# Mutating an antibody Fv against a DUF551 protein

The target is a DUF551 domain-containing protein from Pasteurellaceae.

Target sequence: MSKENNGWVSVEDRLPAIETDVLGLCNVLGKELILIVSLELADDECYFVAINHNGPDYENAIDVTHWRPLPEPPKED

Starting Fv, numbered sequentially along each chain: VH: EVQLVQSGAEVKKPGESLRISCKGSGYSFLMSAISWVRQMPGKGLEWMGRIWPYWGETNYSPSFQGHVTLSADKSISTAYLQWSSLKASDTAIYYCARKQDRDVPGFGSWGQGTLVTVSS VL: DIQMTQSPSSLSASVGDRVTITCRASQSVSDNVNWYQQKPGKAPKLLIYAADNLVSGVPSRFSGRLSGTDFTLTISSLQPEDFATYYCQQRYNLPYTFGQGTKVEIK

This is the structural model for those sequences.
Amino acid sequence: MSKENNGWVSVEDRLPAIETDVLGLCNVLGKELILIVSLELADDECYFVAINHNGPDYENAIDVTHWRPLPEPPKED
Amino acid sequence: EVQLVQSGAEVKKPGESLRISCKGSGYSFLMSAISWVRQMPGKGLEWMGRIWPYWGETNYSPSFQGHVTLSADKSISTAYLQWSSLKASDTAIYYCARKQDRDVPGFGSWGQGTLVTVSS
Amino acid sequence: DIQMTQSPSSLSASVGDRVTITCRASQSVSDNVNWYQQKPGKAPKLLIYAADNLVSGVPSRFSGRLSGTDFTLTISSLQPEDFATYYCQQRYNLPYTFGQGTKVEIK
């Protein structure tokens, strides 16, 4: 089986696809949070931003240590 | 802190191959592009190209397209500049460079330079 | 390619002089111009980014300005440690390009 940390991937090991919403383990104001984040490229850098479509990107780059794919929505069989 | 440490000086003959290296530390190697800059003796700075180490994607200056190859080894945080066949006009100092900080555009971090001498 | 035309190629100045170096872009580059200082045998050092923003730790005697496609670096009162070669660089489009450099020498 995979040696995944409960599905979490370290950004030092592997990055998600760019411009793709994922769950990110973040540090915001000293608190560890899980947010929906997206990896973006600009000016020779990759950086994560929170899924806040009302703000210009950038000034909201977030310190993300781990990520995982979004879970699929609940399904009824 | 960001540090870029380059391989040592090289003395080569025309037609020989060469690969020089730039090892990065103190930043996320996968999350930043790294550029190479040439400085011929007594001349100015010339941007040669950049590589995104995670994807291996490169952008070359037209002056260097087809003459050099940029590559990276993610497992040891190292970027490479390579020639398959050196020319005497390749005699120069070669720098690797990148941004120091995400918010400061420009090359704030530079390797110490690698002198490559190509003579018959 | 965007060409950065830097002038003068060299200049001689005395300690305390005001020195101005000009760089002209061949097309609009917005404010995407940086200035570097290089001393013999050393890697370049970033002084100014985005035309007029001073890098932390760089003395306030250095300043940058832009007008259209003309960019200037000014040293208000030249100091002994300022004798070096200076380069402008645009980062608006690939390939990134440098000016040819201005050597500032002691008179």

All structures and effects here are computed, and none comes from a binding experiment.

## Light-chain Ser93

The starting Fv, our template, receives serine in place of light-chain Asn93, which has no stable target contact. Predicted binding is essentially unchanged. Serine also lacks a partner, which probably explains the tolerance, and the template stays.

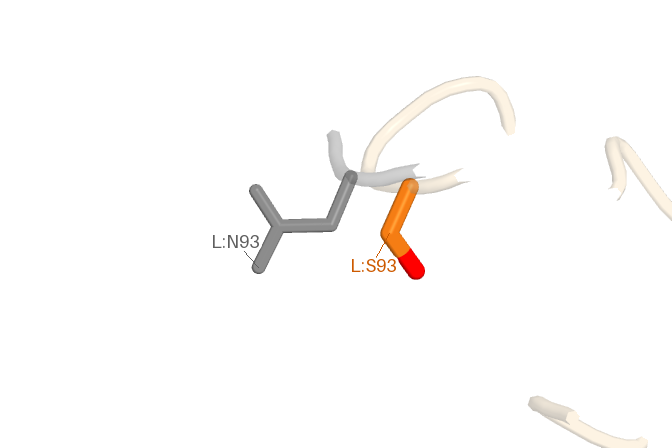
Serine (orange) in place of light-chain Asn93 (gray), with no target residue (blue in other close-ups) near enough to show. Each close-up shows one of several predicted models, with close polar atoms joined by dashes; the discussion ignores those that don't recur across predictions.

## Heavy-chain Met54

Methionine goes in place of heavy-chain Tyr54, which rests against target Arg14 and Leu15 and hydrogen-bonds to the Leu15 backbone. Predicted affinity holds level, and tyrosine stays. Methionine keeps the packing without the hydrogen bond, suggesting that tyrosine's bond adds little.

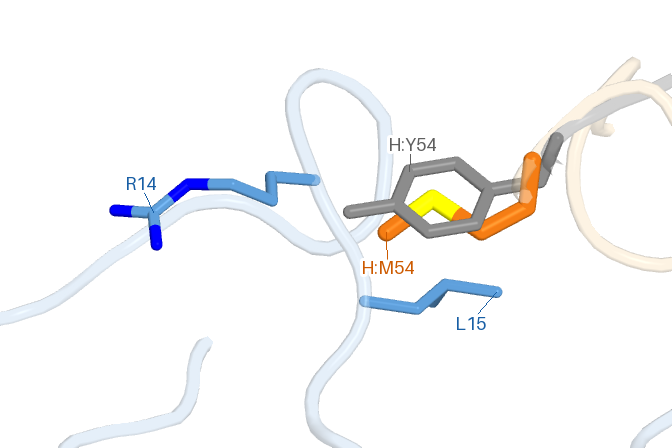
Methionine in place of heavy-chain Tyr54, beside target Arg14 and Leu15.

## Heavy-chain Tyr107

This variant has tyrosine in place of heavy-chain Phe107, which grazes target Asp44. It roughly ties in the prediction and is not kept. Tyrosine is just as peripheral, although light-chain Tyr96 loses its hydrogen bond to that aspartate.

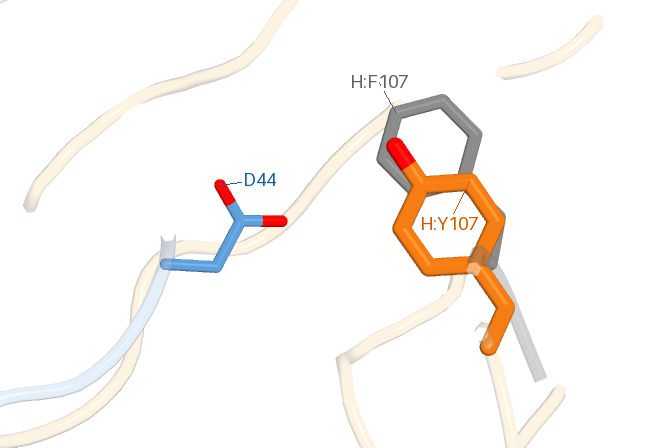
Tyrosine in place of heavy-chain Phe107, near target Asp44.

## Heavy-chain Ala58 and light-chain Lys30

Alanine in place of heavy-chain Thr58 accompanies lysine in place of light-chain Ser30. Neither original residue consistently reaches the target. Predicted binding hardly moves, so the template stands. The replacements also sit outside the interface, the likely reason.

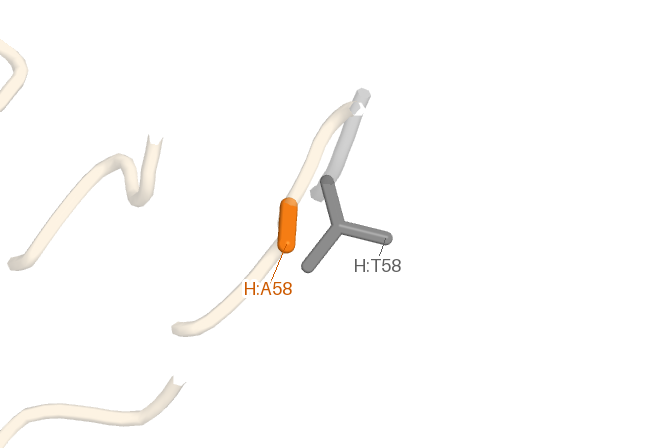
Alanine in place of heavy-chain Thr58, with no target residue nearby.

## Heavy-chain Leu33, Lys35 and Lys54

The heavy chain takes leucine in place of Ala33 and lysines in place of Ser35 and Tyr54. Ala33 nestles against target Asp44 with a backbone-to-backbone hydrogen bond, Ser35 brushes that aspartate, and Tyr54 meets target Arg14 and Leu15.

The predicted loss is large. No reliable pose emerges, so crowding around target Asp44 is only a possible cause.

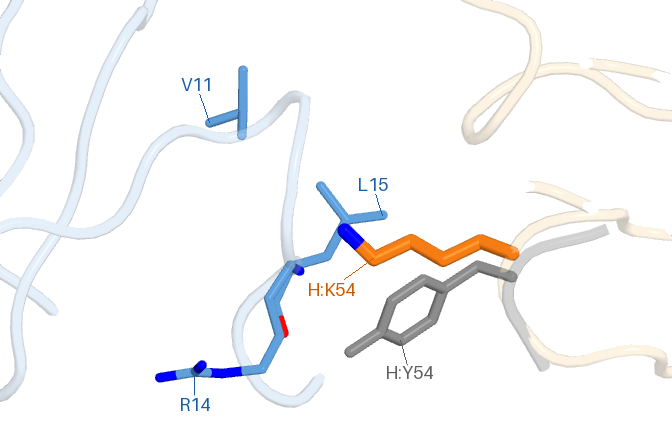
Lysine in place of heavy-chain Tyr54, overlaid on the template's pose, with target Val11, Arg14 and Leu15.

## Heavy-chain Phe54 and light-chain Asp96

Phenylalanine goes in place of heavy-chain Tyr54, and aspartate in place of light-chain Tyr96. These tyrosines hydrogen-bond to the target's Leu15 backbone and Asp44, respectively. Predicted affinity decreases. The pose is uncertain, but the new carboxylate may repel target Asp44.

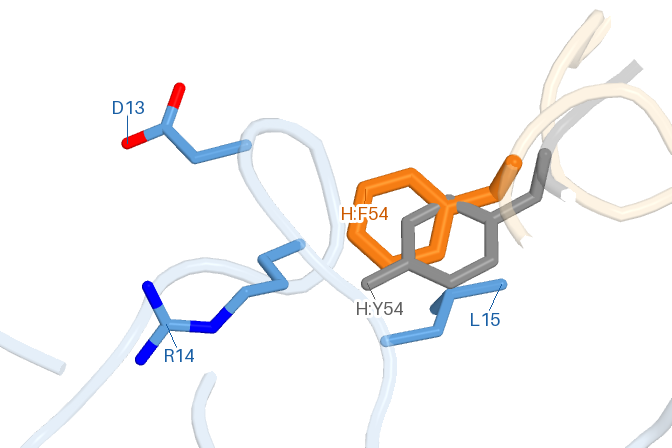
Phenylalanine in place of heavy-chain Tyr54, with target Asp13, Arg14 and Leu15.

## Heavy-chain Arg32 and Ser52

Arginine in place of heavy-chain Ser32 comes with serine in place of heavy-chain Trp52. Ser32 hydrogen-bonds to target Glu45, while Trp52 covers target Leu41 and Asp44 through Cys46.

The prediction is about even, and the template is retained. In a shifted pose, arginine lies against target Tyr47 and bonds to the Cys46 backbone, while serine bonds to the target's Asp44 backbone. These contacts may offset the lost packing.

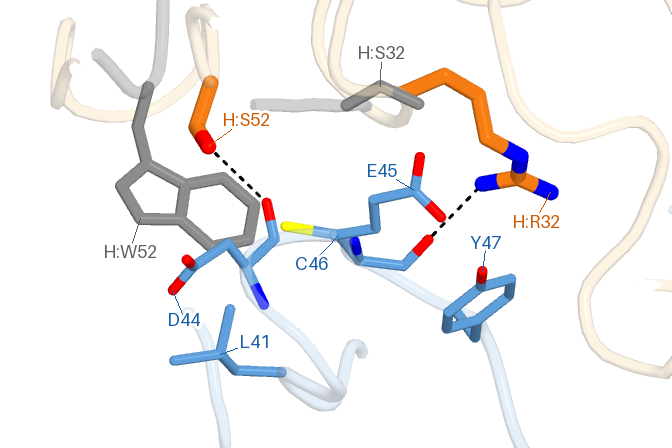
Serine and arginine in place of heavy-chain Trp52 and Ser32, with target Leu41 and Asp44 through Tyr47.

## Heavy-chain Lys54, Phe98 and Leu107

The heavy-chain mutations are lysine in place of Tyr54, phenylalanine in place of Arg98 and leucine in place of Phe107. Tyr54 contacts target Arg14 and Leu15, Arg98 forms a salt bridge with target Glu45, and Phe107 skims target Asp44.

Predicted binding is much weaker, with no dependable pose. Losing the salt bridge or placing a positive charge near target Arg14 could contribute.

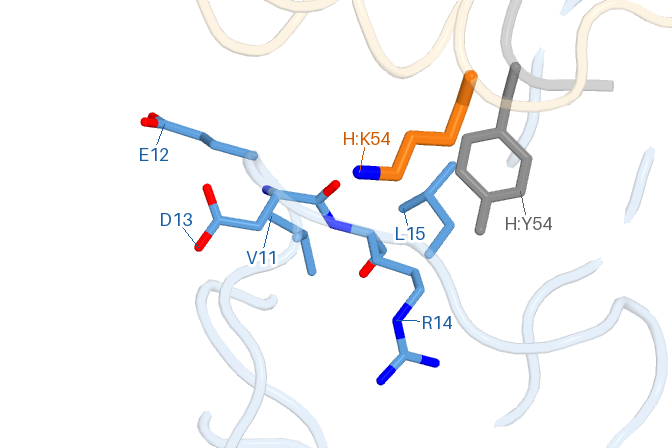
Lysine in place of heavy-chain Tyr54, with target Val11 through Leu15.

## Heavy-chain Ala58 with light-chain Lys30 and Ser93

This variant combines alanine in place of heavy-chain Thr58, lysine in place of light-chain Ser30 and serine in place of light-chain Asn93, all sites without lasting target contact. Predicted affinity stays similar. No replacement engages the target, and none is adopted.

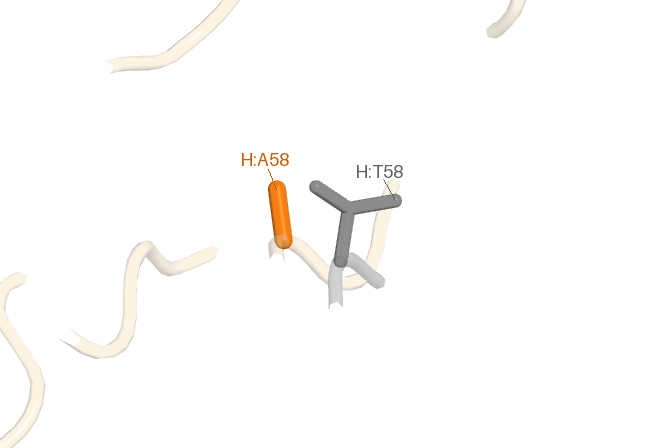
Alanine in place of heavy-chain Thr58, with no target residue in range.

## Heavy-chain Asn32, Leu54 and Glu105

The heavy chain receives asparagine in place of Ser32, leucine in place of Tyr54 and glutamate in place of Pro105. Ser32 bonds to target Glu45, Tyr54 meets target Arg14 and Leu15, and Pro105 grazes target Asp43.

Together they are predicted to impair binding. Without a trustworthy pose, repulsion between the new glutamate and target Asp43 remains a guess.

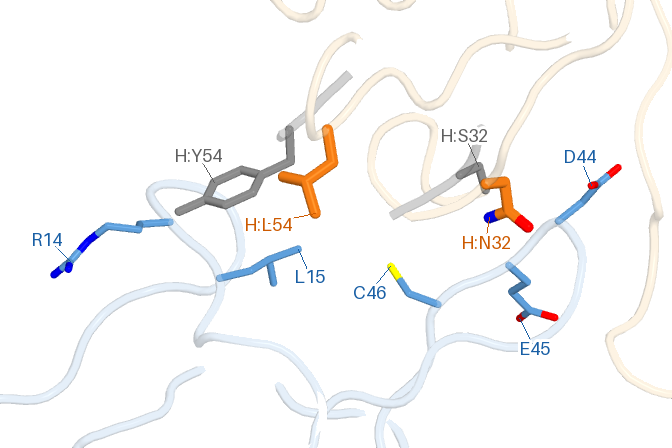
Leucine and asparagine in place of heavy-chain Tyr54 and Ser32, with target Arg14, Leu15 and Asp44 through Cys46.

## Heavy-chain Asn50 and Ile55

Asparagine goes in place of heavy-chain Arg50, a salt-bridge partner of target Asp44. Isoleucine goes in place of heavy-chain Trp55, which covers target Ile18, Leu39, Leu41 and Cys46.

The variant comes out behind in the prediction. Its pose is unresolved, but it plausibly sacrifices both charge pairing and hydrophobic coverage.

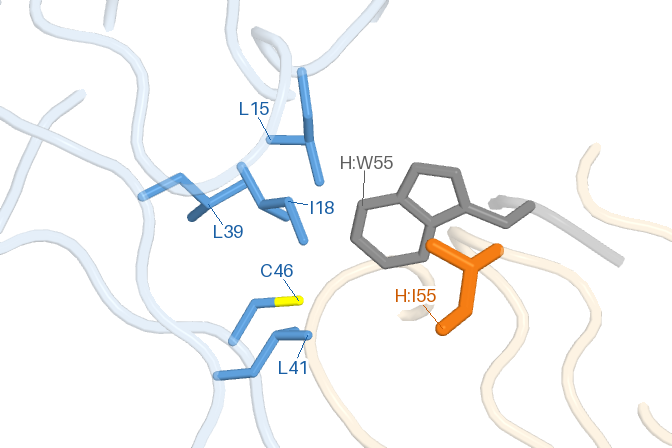
Isoleucine in place of heavy-chain Trp55, with target Ile18, Leu39, Leu41 and Cys46.

## Heavy-chain Thr28 and Tyr99

Threonine in place of heavy-chain Ser28 joins tyrosine in place of heavy-chain Lys99. Ser28 has no regular partner. Lys99 touches target Glu45 and holds target Asp43 through a salt bridge and a bond to its backbone.

Predicted affinity increases, and this becomes the template. Threonine reaches target Val11, tyrosine lies across target Asp43 through Glu45, and heavy-chain Leu30 picks up target Asp13. Broader packing may outweigh the lost charge pairing, though neither mutation can be credited alone.

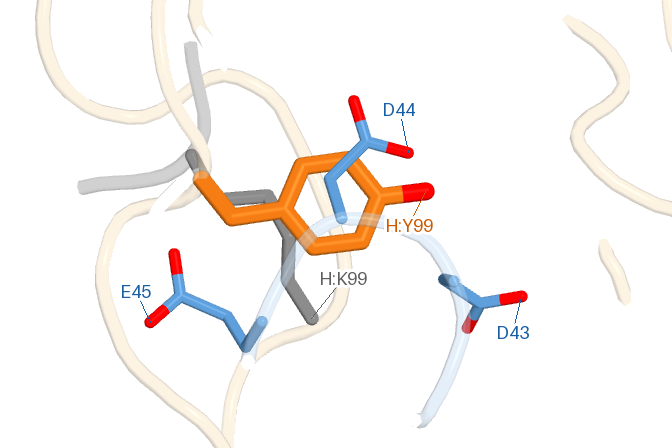
Tyrosine in place of heavy-chain Lys99, with target Asp43, Asp44 and Glu45.

## Heavy-chain Tyr30, Lys33 and Ala107

Here the heavy chain has tyrosine in place of Leu30, lysine in place of Ala33 and alanine in place of Phe107. Leu30 touches target Asp13 and Leu15, while Ala33 pairs backbones with target Asp44, which Phe107 brushes.

The result is a predicted loss. Tyrosine bonds to the target backbone at Val11 and Glu12, and lysine at Asp43. However, heavy-chain Thr28, Ser32 and Trp52 each lose a contact, suggesting that the new interactions disturb the existing fit.

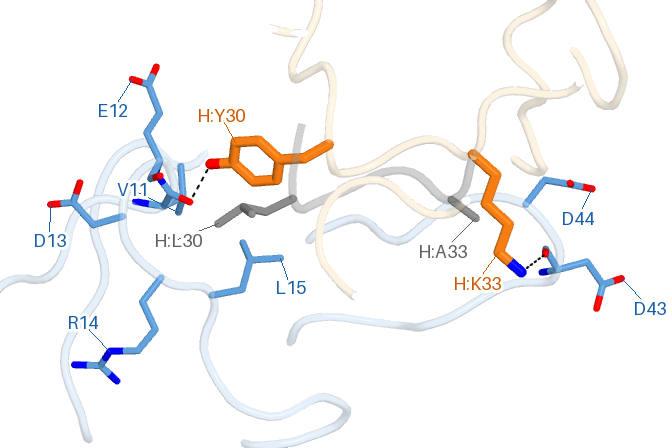
Tyrosine and lysine in place of heavy-chain Leu30 and Ala33, with target Val11 through Leu15, Asp43 and Asp44.

## Heavy-chain Ser28 and Tyr98

Serine returns in place of heavy-chain Thr28, which touches target Val11, alongside tyrosine in place of heavy-chain Arg98, which pairs with target Glu45. Predicted binding is weaker. Neither replacement holds a contact, and heavy-chain Leu30 and Met31 lose packing, so several losses probably add up.

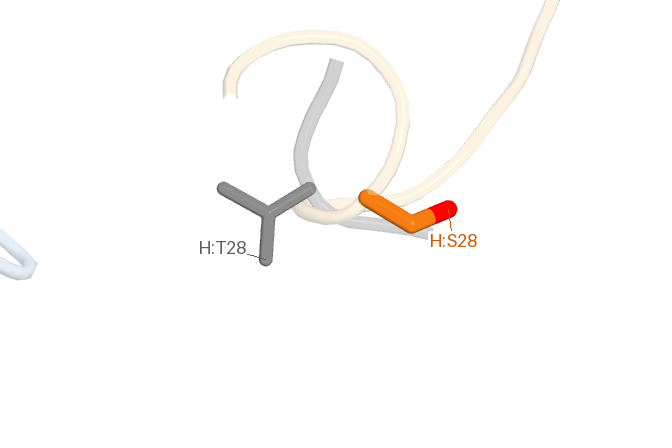
Serine in place of heavy-chain Thr28, with the template overlaid on the new pose and no target residue nearby.

## Light-chain Phe96

Phenylalanine goes in place of light-chain Tyr96, which touches and hydrogen-bonds to target Asp44. This mutation is predicted to impair binding. Phenylalanine keeps neither contact, implicating the hydroxyl. Since the heavy-chain Tyr107 variant loses that bond without evident cost, its value may depend on context.

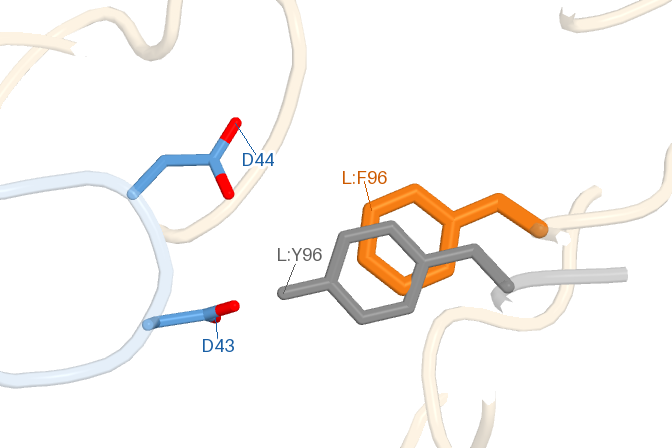
Phenylalanine in place of light-chain Tyr96, with target Asp43 and Asp44.

## Heavy-chain Asp54

Aspartate goes in place of heavy-chain Tyr54, which lies against target Arg14 and Leu15 and bonds to the latter's backbone. The predicted gain is large, making this the template.

Aspartate keeps both interactions with target Leu15, and heavy-chain Leu30 now reaches target Arg14. A negative charge may suit that arginine's surroundings, although no salt bridge is modelled. This would fit methionine's neutral result and the predicted losses of combinations carrying lysine, phenylalanine or leucine here.

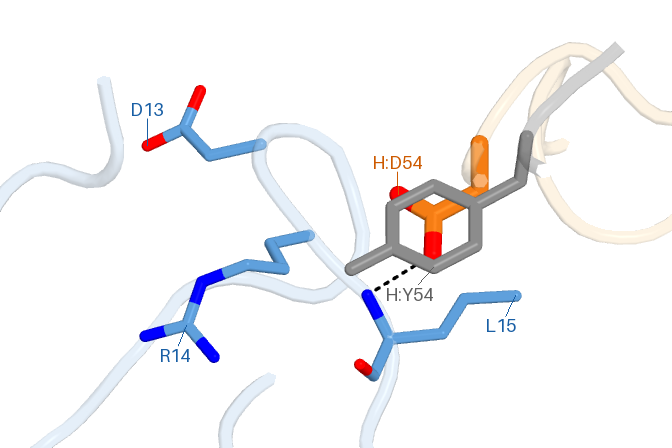
Aspartate in place of heavy-chain Tyr54, with target Asp13, Arg14 and Leu15.

## Heavy-chain Phe52, Ser101 and Asn105

The heavy chain takes phenylalanine in place of Trp52, serine in place of Asp101 and asparagine in place of Pro105. Trp52 spans target Leu41 and Asp44 through Cys46, while the others skim target Glu45 and Asp43, respectively.

The variant comes out ahead in the prediction and becomes the template. Phenylalanine still covers target Leu41 and Asp44, serine and asparagine remain peripheral, and heavy-chain Tyr99 gains a hydrogen bond to target Asp43. That bond or reduced negative charge near the acidic patch may help, but the mutations' effects cannot be separated.

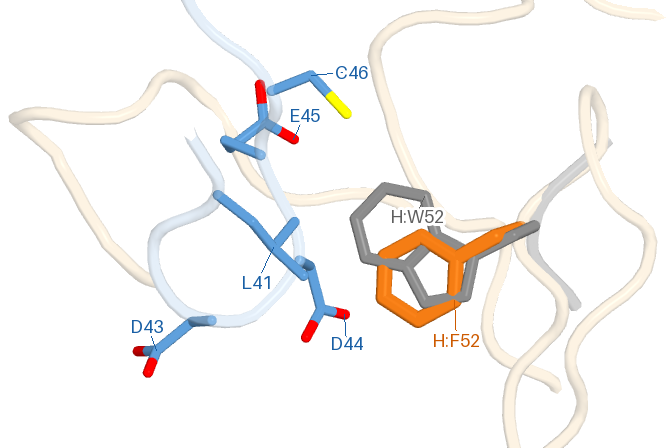
Phenylalanine in place of heavy-chain Trp52, with target Leu41 and Asp43 through Cys46.

## Heavy-chain Met30, Tyr32 and Arg99

The heavy-chain mutations are methionine in place of Leu30, tyrosine in place of Ser32 and arginine in place of Tyr99. Leu30 lines target Glu12 through Leu15, Ser32 bonds to target Glu45, and Tyr99 covers target Asp43 through Glu45.

Predicted affinity decreases sharply. Methionine preserves the packing, and arginine forms salt bridges with target Asp43, Asp44 and Glu45. Yet Glu45 loses its bonds to heavy-chain positions 32 and 98, suggesting that extra charge pairs cannot replace well-placed ones.

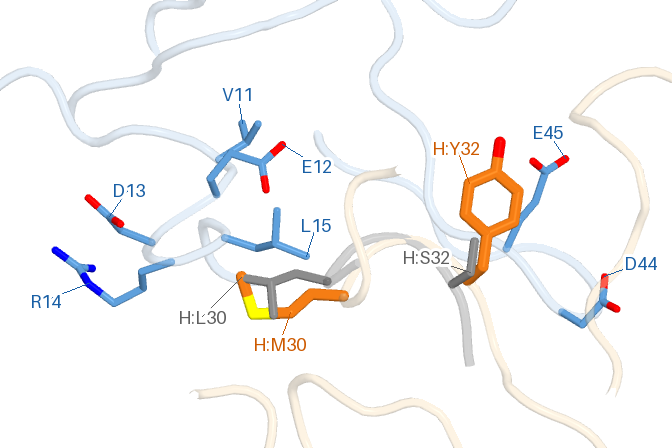
Methionine and tyrosine in place of heavy-chain Leu30 and Ser32, with target Val11 through Leu15, Asp44 and Glu45.

## What the predictions favor

The best design carries heavy-chain Thr28, Phe52, Asp54, Tyr99, Ser101 and Asn105. Its interface is confidently modelled, and its predicted binding is far stronger than the starting Fv's.

Final sequence: VH: EVQLVQSGAEVKKPGESLRISCKGSGYTFLMSAISWVRQMPGKGLEWMGRIFPDWGETNYSPSFQGHVTLSADKSISTAYLQWSSLKASDTAIYYCARYQSRDVNGFGSWGQGTLVTVSS VL: DIQMTQSPSSLSASVGDRVTITCRASQSVSDNVNWYQQKPGKAPKLLIYAADNLVSGVPSRFSGRLSGTDFTLTISSLQPEDFATYYCQQRYNLPYTFGQGTKVEIK

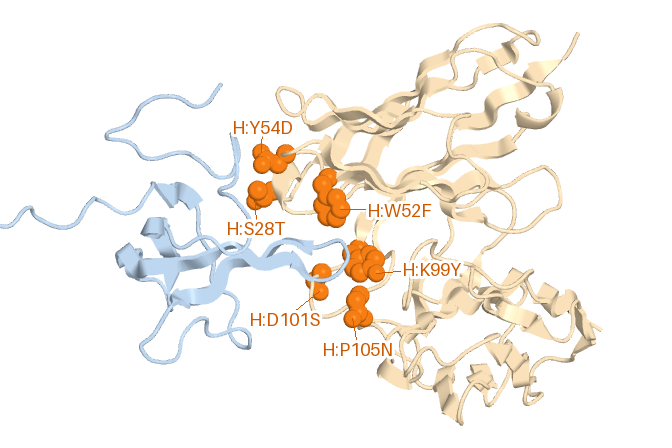
The final complex, with the target pale blue, the binder pale orange and mutated side chains as orange spheres.

Around target Asp43, Asp44 and Glu45, the predictions favor salt bridges from heavy-chain Arg50 and Arg98 and light-chain Arg91. Hydroxyls on heavy-chain Ser32 and Tyr99 and light-chain Tyr96 add hydrogen bonds, as does the backbone of the small heavy-chain Ala33.

Along the target's Val11 to Leu15 loop, they favor heavy-chain Asp54, the clearest single predicted gain, with packing from heavy-chain Thr28 and Leu30. The target's strands suit hydrophobic heavy-chain Met31 and aromatic rings at heavy-chain positions 52 and 55.

The predictions argue against removing the light-chain Tyr96 hydroxyl. Less certainly, because the evidence comes from combined mutations, they disfavor heavy-chain changes that enlarge position 33, put lysine at 54 or remove Arg50 or Arg98.